Biochemist: The target is thiamine diphosphokinase from Chloroflexota, with this sequence: MLIHPPPAEEGVSLRAVIFANGVFNPSPLTNHWLAGSNLYIAADGGLRLCQQFNLLPDILIGDFDSLSEQEVQQMLAQGVQVRRYPARKDETDLELALQAASEQAVDEIVILGGLGARWDQTLANLLLPAHRRFRHIPVVLVDGVHEIYMLNAPPTCKRFLQGREGDTLSLIPIGGDVRGVLLSGVEYPLNNENLVFGATRGLSNVFLEQTVPLEIQEGSLLVVVLHTSNSIPGGVP

The starting minibinder is: NEKEIHKRIRIAMRRFAALAKKHGIDEDNEAVKRFFRIQERLDKVLSNDDLSDEEYEKELEKIAKDFEEALKELKEYIKKR

Co-folded model of the target and the binder:
Amino acid sequence: MLIHPPPAEEGVSLRAVIFANGVFNPSPLTNHWLAGSNLYIAADGGLRLCQQFNLLPDILIGDFDSLSEQEVQQMLAQGVQVRRYPARKDETDLELALQAASEQAVDEIVILGGLGARWDQTLANLLLPAHRRFRHIPVVLVDGVHEIYMLNAPPTCKRFLQGREGDTLSLIPIGGDVRGVLLSGVEYPLNNENLVFGATRGLSNVFLEQTVPLEIQEGSLLVVVLHTSNSIPGGVP
Amino acid sequence: NEKEIHKRIRIAMRRFAALAKKHGIDEDNEAVKRFFRIQERLDKVLSNDDLSDEEYEKELEKIAKDFEEALKELKEYIKKR
Repeated sequence: MLIHPPPAEEGVSLRAVIFANGVFNPSPLTNHWLAGSNLYIAADGGLRLCQQFNLLPDILIGDFDSLSEQEVQQMLAQGVQVRRYPARKDETDLELALQAASEQAVDEIVILGGLGARWDQTLANLLLPAHRRFRHIPVVLVDGVHEIYMLNAPPTCKRFLQGREGDTLSLIPIGGDVRGVLLSGVEYPLNNENLVFGATRGLSNVFLEQTVPLEIQEGSLLVVVLHTSNSIPGGVP
Repeated sequence: NEKEIHKRIRIAMRRFAALAKKHGIDEDNEAVKRFFRIQERLDKVLSNDDLSDEEYEKELEKIAKDFEEALKELKEYIKKR
């Protein structure tokens, strides 16, 4: 089956937005990530989240244990590509959605509804972007005022984090130590330092500028941005 | 390196899909069938945790070349129409 059409012109960024079946708290950050998106994937009951934003998914994927057959048939009738799987042995619906997104030659993936009520599922979802099969695509998990990134090195990985003075930034090594960390524009900068897996160094740092450069040389680093600065007169923008 | 190989794959896939759509070429075309078989191989390579990093990169390079060749085949088909 042909992949869904990319942007008409070369060099235009293509984003996949995955609606997962977890709890989701919308915010102004949600509108930012939905703007300019070209490919929508609904994972199982994530269809309902997709519909809350008045969007028709390009792909509906999963075993559909949380959807009626009528809901699935309505999506088929509207031209949605439906990918039904049996009760799966090893893959979650989100994992299948990430696979489908990676097949579509996108430049980045945003996951809405991937954080939620069950900690075991949330933890597994947070770790998926570190898997070798997904490391080639930037993945962001978004819920409320949280943006959660995974940086994977080698090769040297650099990202420019966007925020406001007072926003919280936490760096969490995954699967091992993270080496060669460069972090500036924050209250506690790091200059070619290592973060030890299992230690809490790197938690609760603070943005001092709108753009914070972060670079790592080796490892997998979970990066949590919490946009809290909006509580200083007037609240969240 | 691996990042550059993935970029080549992404570009070839986008060009193939855009060109096939522009000319109304569907699943009955031999180049399109080949494209889907290459996608299936890509998925298997990506999912194979038993590959060393060197083997993984080698397999991705083969995939990139195959996508680029499939794109060439599609362009030649269109020229003959």

Structural biologist: The structures here are computed rather than measured, so every effect on binding is a prediction too.

Biochemist: Would Phe35Tyr in the binder disrupt binding?

Structural biologist: No, predicted binding looks undisturbed. Position 35 is on helix 2, and neither ring makes a lasting contact with the target, so the added hydroxyl has no obvious partner. Phe35 stays.

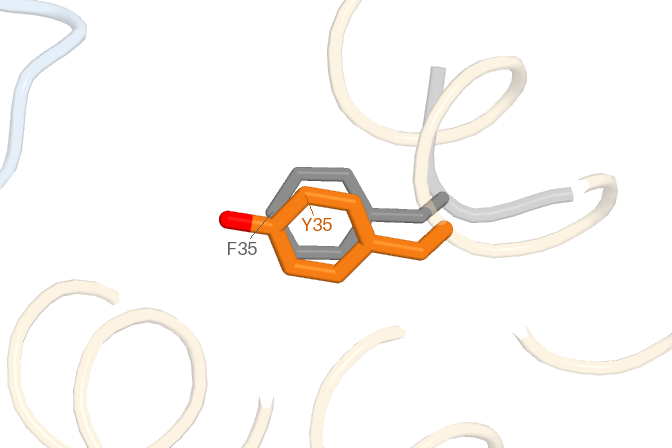
Phe35Tyr, with no target residue near enough to draw; close-ups show old side chains in gray, new ones in orange and target residues in blue. Each close-up shows one of several predicted models, with close polar atoms joined by dashes; the description keeps to bonds found in a majority of the models.

Biochemist: Imagine a mutant that differs from the start only by Asp49Tyr. How would its affinity compare?

Structural biologist: Its predicted affinity is roughly unchanged. In a binder loop, Asp49 grazes the target's His131 and Arg132, whereas tyrosine rests against His131. Elsewhere, binder Glu2, Phe16 and Ala17 gain contacts and Phe36 loses one, to no net benefit. The edit is dropped.

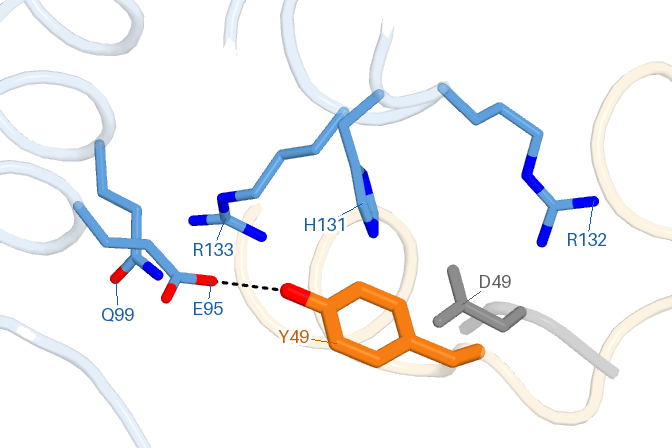
Asp49Tyr, with target residues including His131, Arg132 and Arg133.

Biochemist: Is Leu46Gly neutral as far as binding goes?

Structural biologist: No, it's predicted to be beneficial, and this becomes the best design so far. Leu46, on helix 2, only brushes the target's Ser102 and Arg133, and glycine is just as marginal against His131 and Arg133. The gains lie elsewhere: binder Ser47 hydrogen-bonds to target Arg133, binder Asp43 packs against target Gln99, and binder Glu2 forms a salt bridge with target Arg135. Removing bulk may let the neighboring residues settle closer.

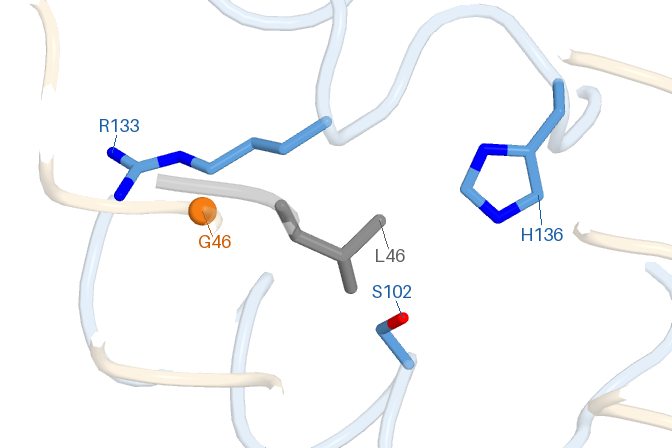
Leu46Gly, with the target's Ser102, Arg133 and His136.

Biochemist: Would adding His6Asn and Gly46Trp together disrupt binding?

Structural biologist: Yes, modeled binding is weaker, so neither is kept. On helix 1, His6 packs against and hydrogen-bonds to the target's His136, which the smaller asparagine hardly reaches. Trp46 does lean on target Ser102 and His136, but the binder's new Glu2 salt bridge and Asp43 packing disappear. The cost could come from the lost histidine, the added bulk or both.

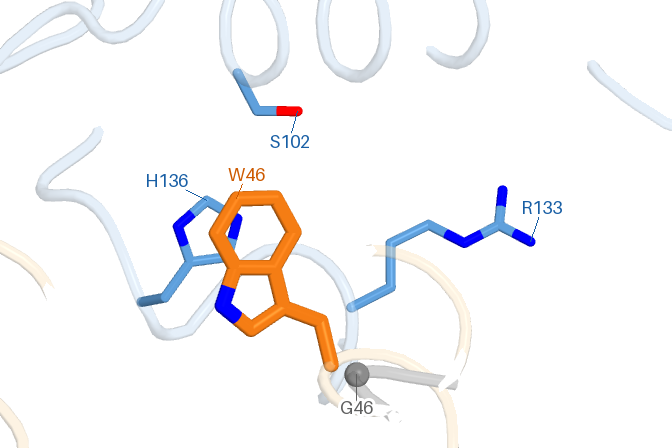
Gly46Trp, with the old binder laid onto the new pose beside the target's Ser102, Arg133 and His136.

Biochemist: Suppose only Leu51Gln is added to the best design so far. How does affinity compare?

Structural biologist: It's predicted to be lower, so Leu51 stays. This loop residue hydrogen-bonds to target Arg132 through its own backbone, and glutamine preserves that. However, binder Asp43 and Ser47 lose their hold on target Gln99 and Arg133, respectively. Perhaps leucine helps position the adjoining end of helix 2.

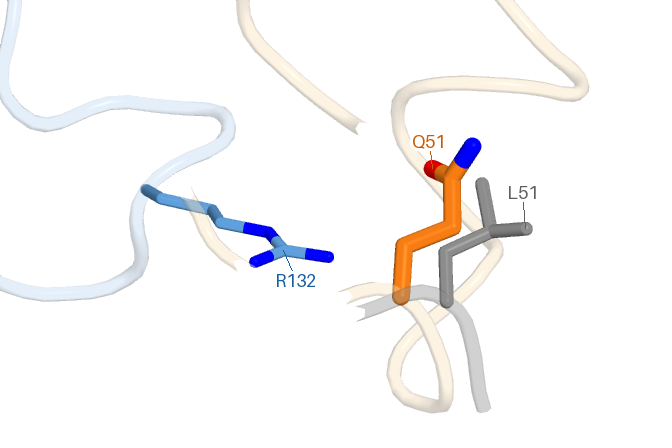
Leu51Gln, with the target's Arg132.

Biochemist: Is the pair Arg10Lys and Asp53Glu a neutral change?

Structural biologist: No, it improves predicted binding, and both edits carry forward. On helix 1, Lys10 retains arginine's packing against target Ala105 and makes a salt bridge to Asp107, which Arg10 has in the starting model but has since lost. On helix 3, Asp53 pairs with target Arg132 alone, while Glu53, one carbon longer, also reaches Arg135. Binder Asp43 stops packing against target Glu103. Both edits match opposite charges, and I can't divide the credit.

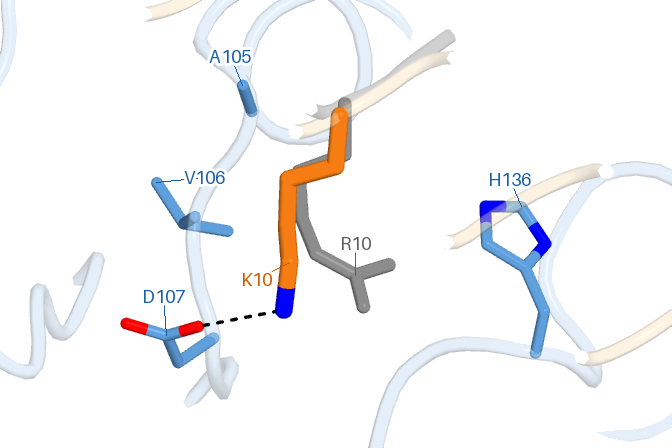
Arg10Lys, with the target's Ala105, Val106, Asp107 and His136.

Biochemist: Would Ser47Asp disrupt binding?

Structural biologist: Yes, predicted binding is far weaker, and the mutant is set aside. Ser47, on helix 2, now only skims target Arg133. Aspartate forms a salt bridge with that arginine but also comes close to the target's negative Glu91. With binder Asp43 one helical turn away, the crowding of negative charge may outweigh the bridge.

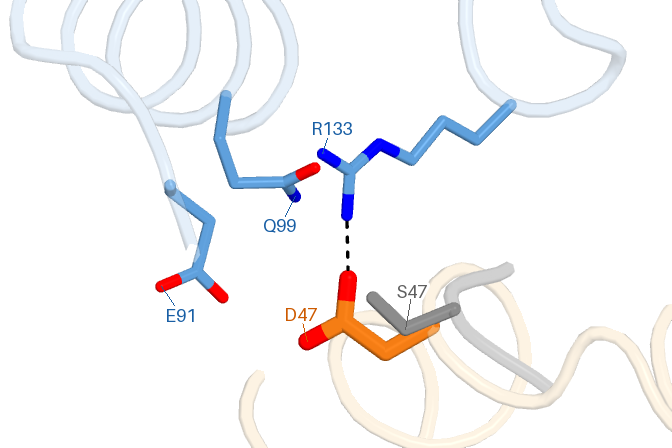
Ser47Asp, with the target's Glu91, Gln99 and Arg133.

Biochemist: Picture the best design so far with just Glu27Met. What happens to affinity?

Structural biologist: It's expected to fall, so Glu27 remains. From a binder loop, glutamate lies against target Leu2 and hydrogen-bonds to its backbone. Methionine keeps no steady contact, plausibly because it lacks the carboxylate that accepts that bond.

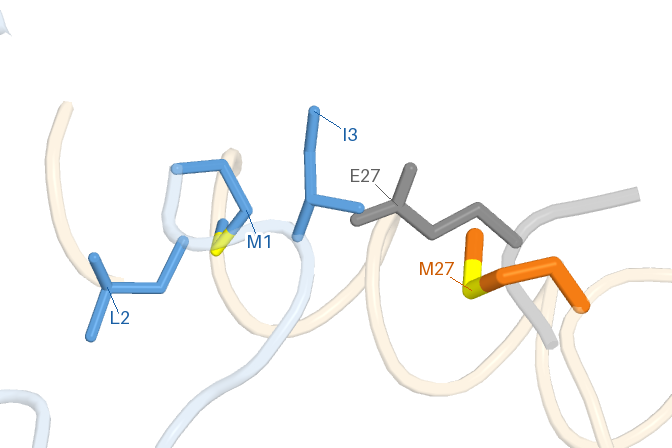
Glu27Met, with the target's Met1, Leu2 and Ile3.

Biochemist: Is Gln39Lys neutral for binding?

Structural biologist: Yes, in the prediction it is. Both residues, on helix 2, pack against target Glu103 and hydrogen-bond to its backbone. Each is long and can donate a hydrogen bond, which seems to matter more than charge here. With no gain, Gln39 is retained.

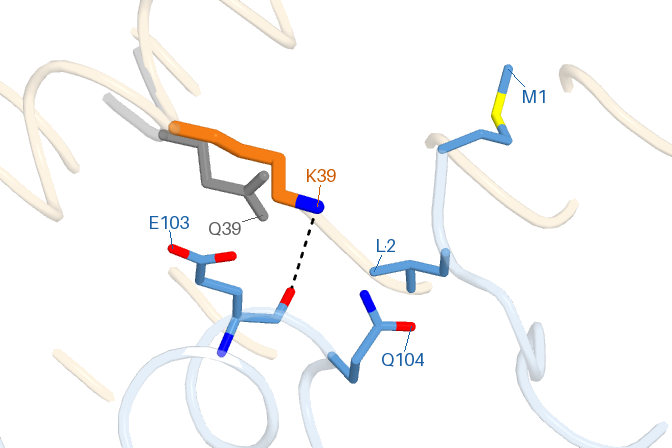
Gln39Lys, with the target's Met1, Leu2, Glu103 and Gln104.

Biochemist: Would reversing a charge with Asp43Lys disrupt binding?

Structural biologist: No, it enhances modeled binding and gives a new best design so far. Asp43, on helix 2, packs against target Gln99 but sits near the like-charged Glu103. Lysine keeps the packing and hydrogen-bonds to target Tyr85, although binder Gln39 loses its packing against Glu103. Relief of repulsion and the new bond may both help.

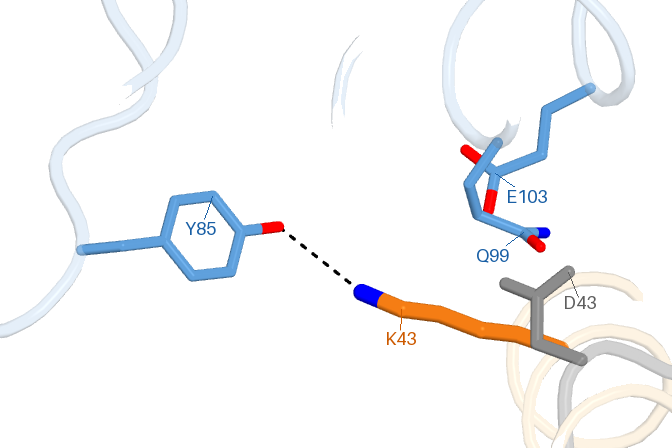
Asp43Lys, with the target's Tyr85, Gln99 and Glu103.

Biochemist: Imagine that design differing only by Met13Trp. How would it compare?

Structural biologist: Its predicted affinity is lower, so Met13 stays. On helix 1, methionine lightly touches the target's Ile3, Glu103 and Ala105, while tryptophan packs more fully against Ala105. Those contacts don't explain the decline.

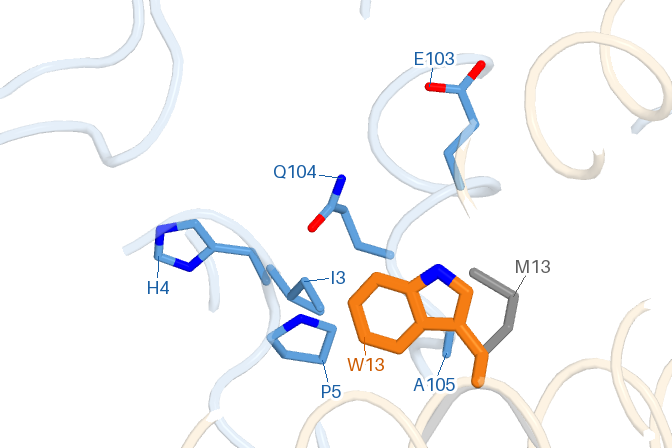
Met13Trp, with target residues including Ile3, Glu103 and Ala105.

Biochemist: Is Ser47Asp neutral when made on the best design so far?

Structural biologist: No, this time it's predicted to be beneficial, and it is kept. As before, serine's faint contact with target Arg133 becomes a salt bridge, now with packing too, and aspartate still lies near target Glu91. But binder Lys43 now forms a salt bridge with Glu91, probably offsetting the repulsion. Binder Ala17 and Gln39 also gain packing against target Met1 and Glu103, respectively. The two Ser47Asp mutants differ only at position 43, so that neighbor turns a large predicted loss into a gain.

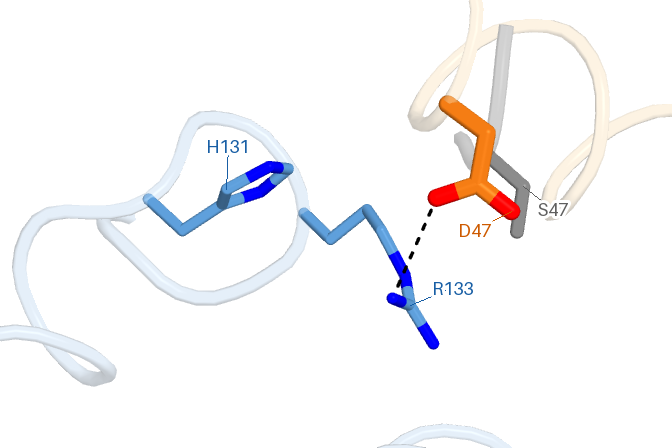
Ser47Asp, with the target's His131 and Arg133.

Biochemist: Would Phe35Tyr disrupt binding in this background?

Structural biologist: No, computed binding is again about the same. Phenylalanine has no steady partner, and tyrosine only grazes the target's Leu2 and Glu103, while binder Ala17 loses its packing against target Met1. The edit isn't carried forward.

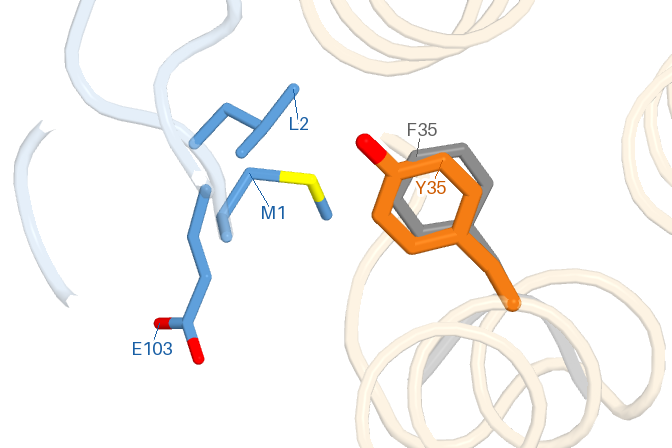
Phe35Tyr, with the target's Met1, Leu2 and Glu103.

Biochemist: Consider a mutant with both Glu2Thr and Gln39Leu. How does it compare with the best design so far?

Structural biologist: Its predicted affinity is much lower, and both edits are discarded. On helix 1, Glu2's salt bridge to target Arg135 gives way to a glancing contact between threonine and target Pro155. Leucine's side chain can't make Gln39's hydrogen bond to the target's Glu103 backbone, and it scarcely meets that residue. The binder also shifts, and its His6 and Tyr56 lose hydrogen bonds to target His136 and Arg132. Two polar anchors go at once, so neither edit can be singled out.

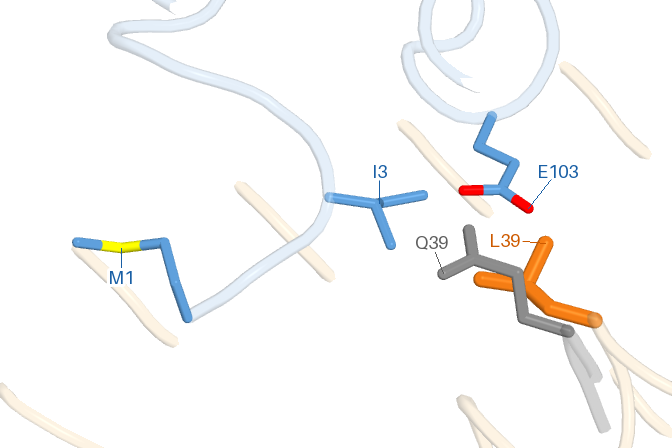
Gln39Leu, with the target's Met1, Ile3 and Glu103.

Biochemist: Is Lys21Tyr a neutral edit?

Structural biologist: Yes, it's modeled as neutral, and Lys21 stays. On helix 1, lysine hardly reaches target Ile3, whereas the tyrosine ring lies against Pro6 and Pro7. Binder Phe36 gains packing against target Leu2, but binder Met13 and Ala17 lose theirs against target Ala105 and Met1. The changes may cancel.

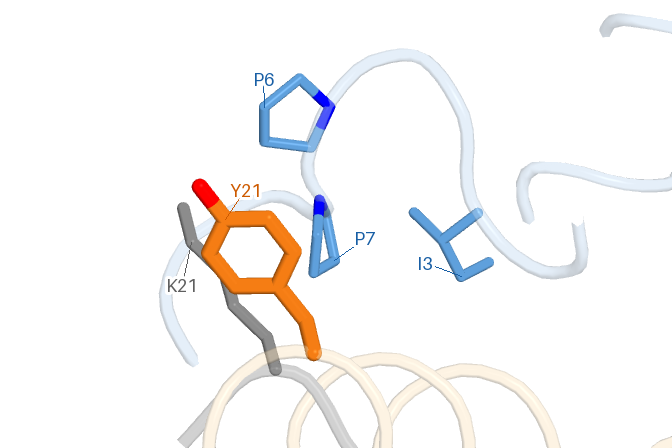
Lys21Tyr, with the target's Ile3, Pro6 and Pro7.

Biochemist: Which design is best overall?

Structural biologist: The one carrying Arg10Lys, Asp43Lys, Leu46Gly, Ser47Asp and Asp53Glu. It is predicted to bind far better than the start, with a confidently modeled interface. Its sequence is: NEKEIHKRIKIAMRRFAALAKKHGIDEDNEAVKRFFRIQERLKKVGDNDDLSEEEYEKELEKIAKDFEEALKELKEYIKKR

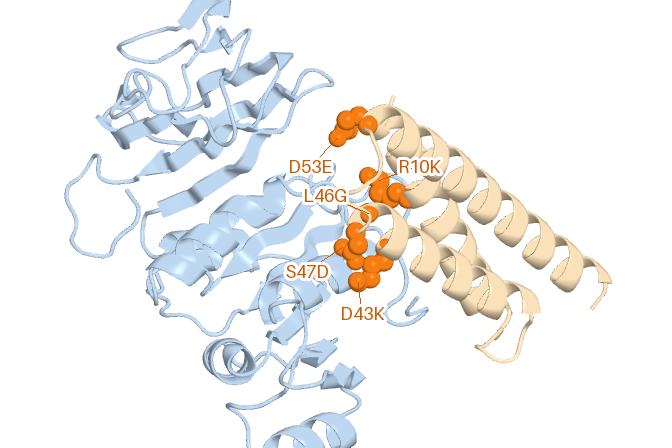
The whole final complex, with the target pale blue, the binder pale orange and side chains that differ from the start as orange spheres.

Biochemist: What does this target want from a binder?

Structural biologist: The predictions favor matched charges along its loops. The target's Arg132, Arg133 and Arg135 are met by acidic binder residues at 2, 47 and 53, with Tyr56 and the backbones of Asn48 and Leu51 also holding Arg132. The target's Ala105 and Asp107 suit long, positive side chains at binder positions 10 and 14. Binder His6 engages target His136, position 39 favors a long hydrogen-bond donor for the backbone of target Glu103, and binder Phe16, Ala17 and Phe36 give target Met1 a nonpolar surface.

On helix 2, the models prefer glycine at 46 and lysine at 43, and favor aspartate at 47 with that lysine present. They argue against aspartates at both 43 and 47, tryptophan at 13, glutamine at 51 and methionine at 27, and, less certainly because the edits come in pairs, against bulk at 46 or losing the polar contacts at 2, 6 and 39. Tyrosines at 21, 35 or 49 bring no predicted gain, so extra contact alone is not enough.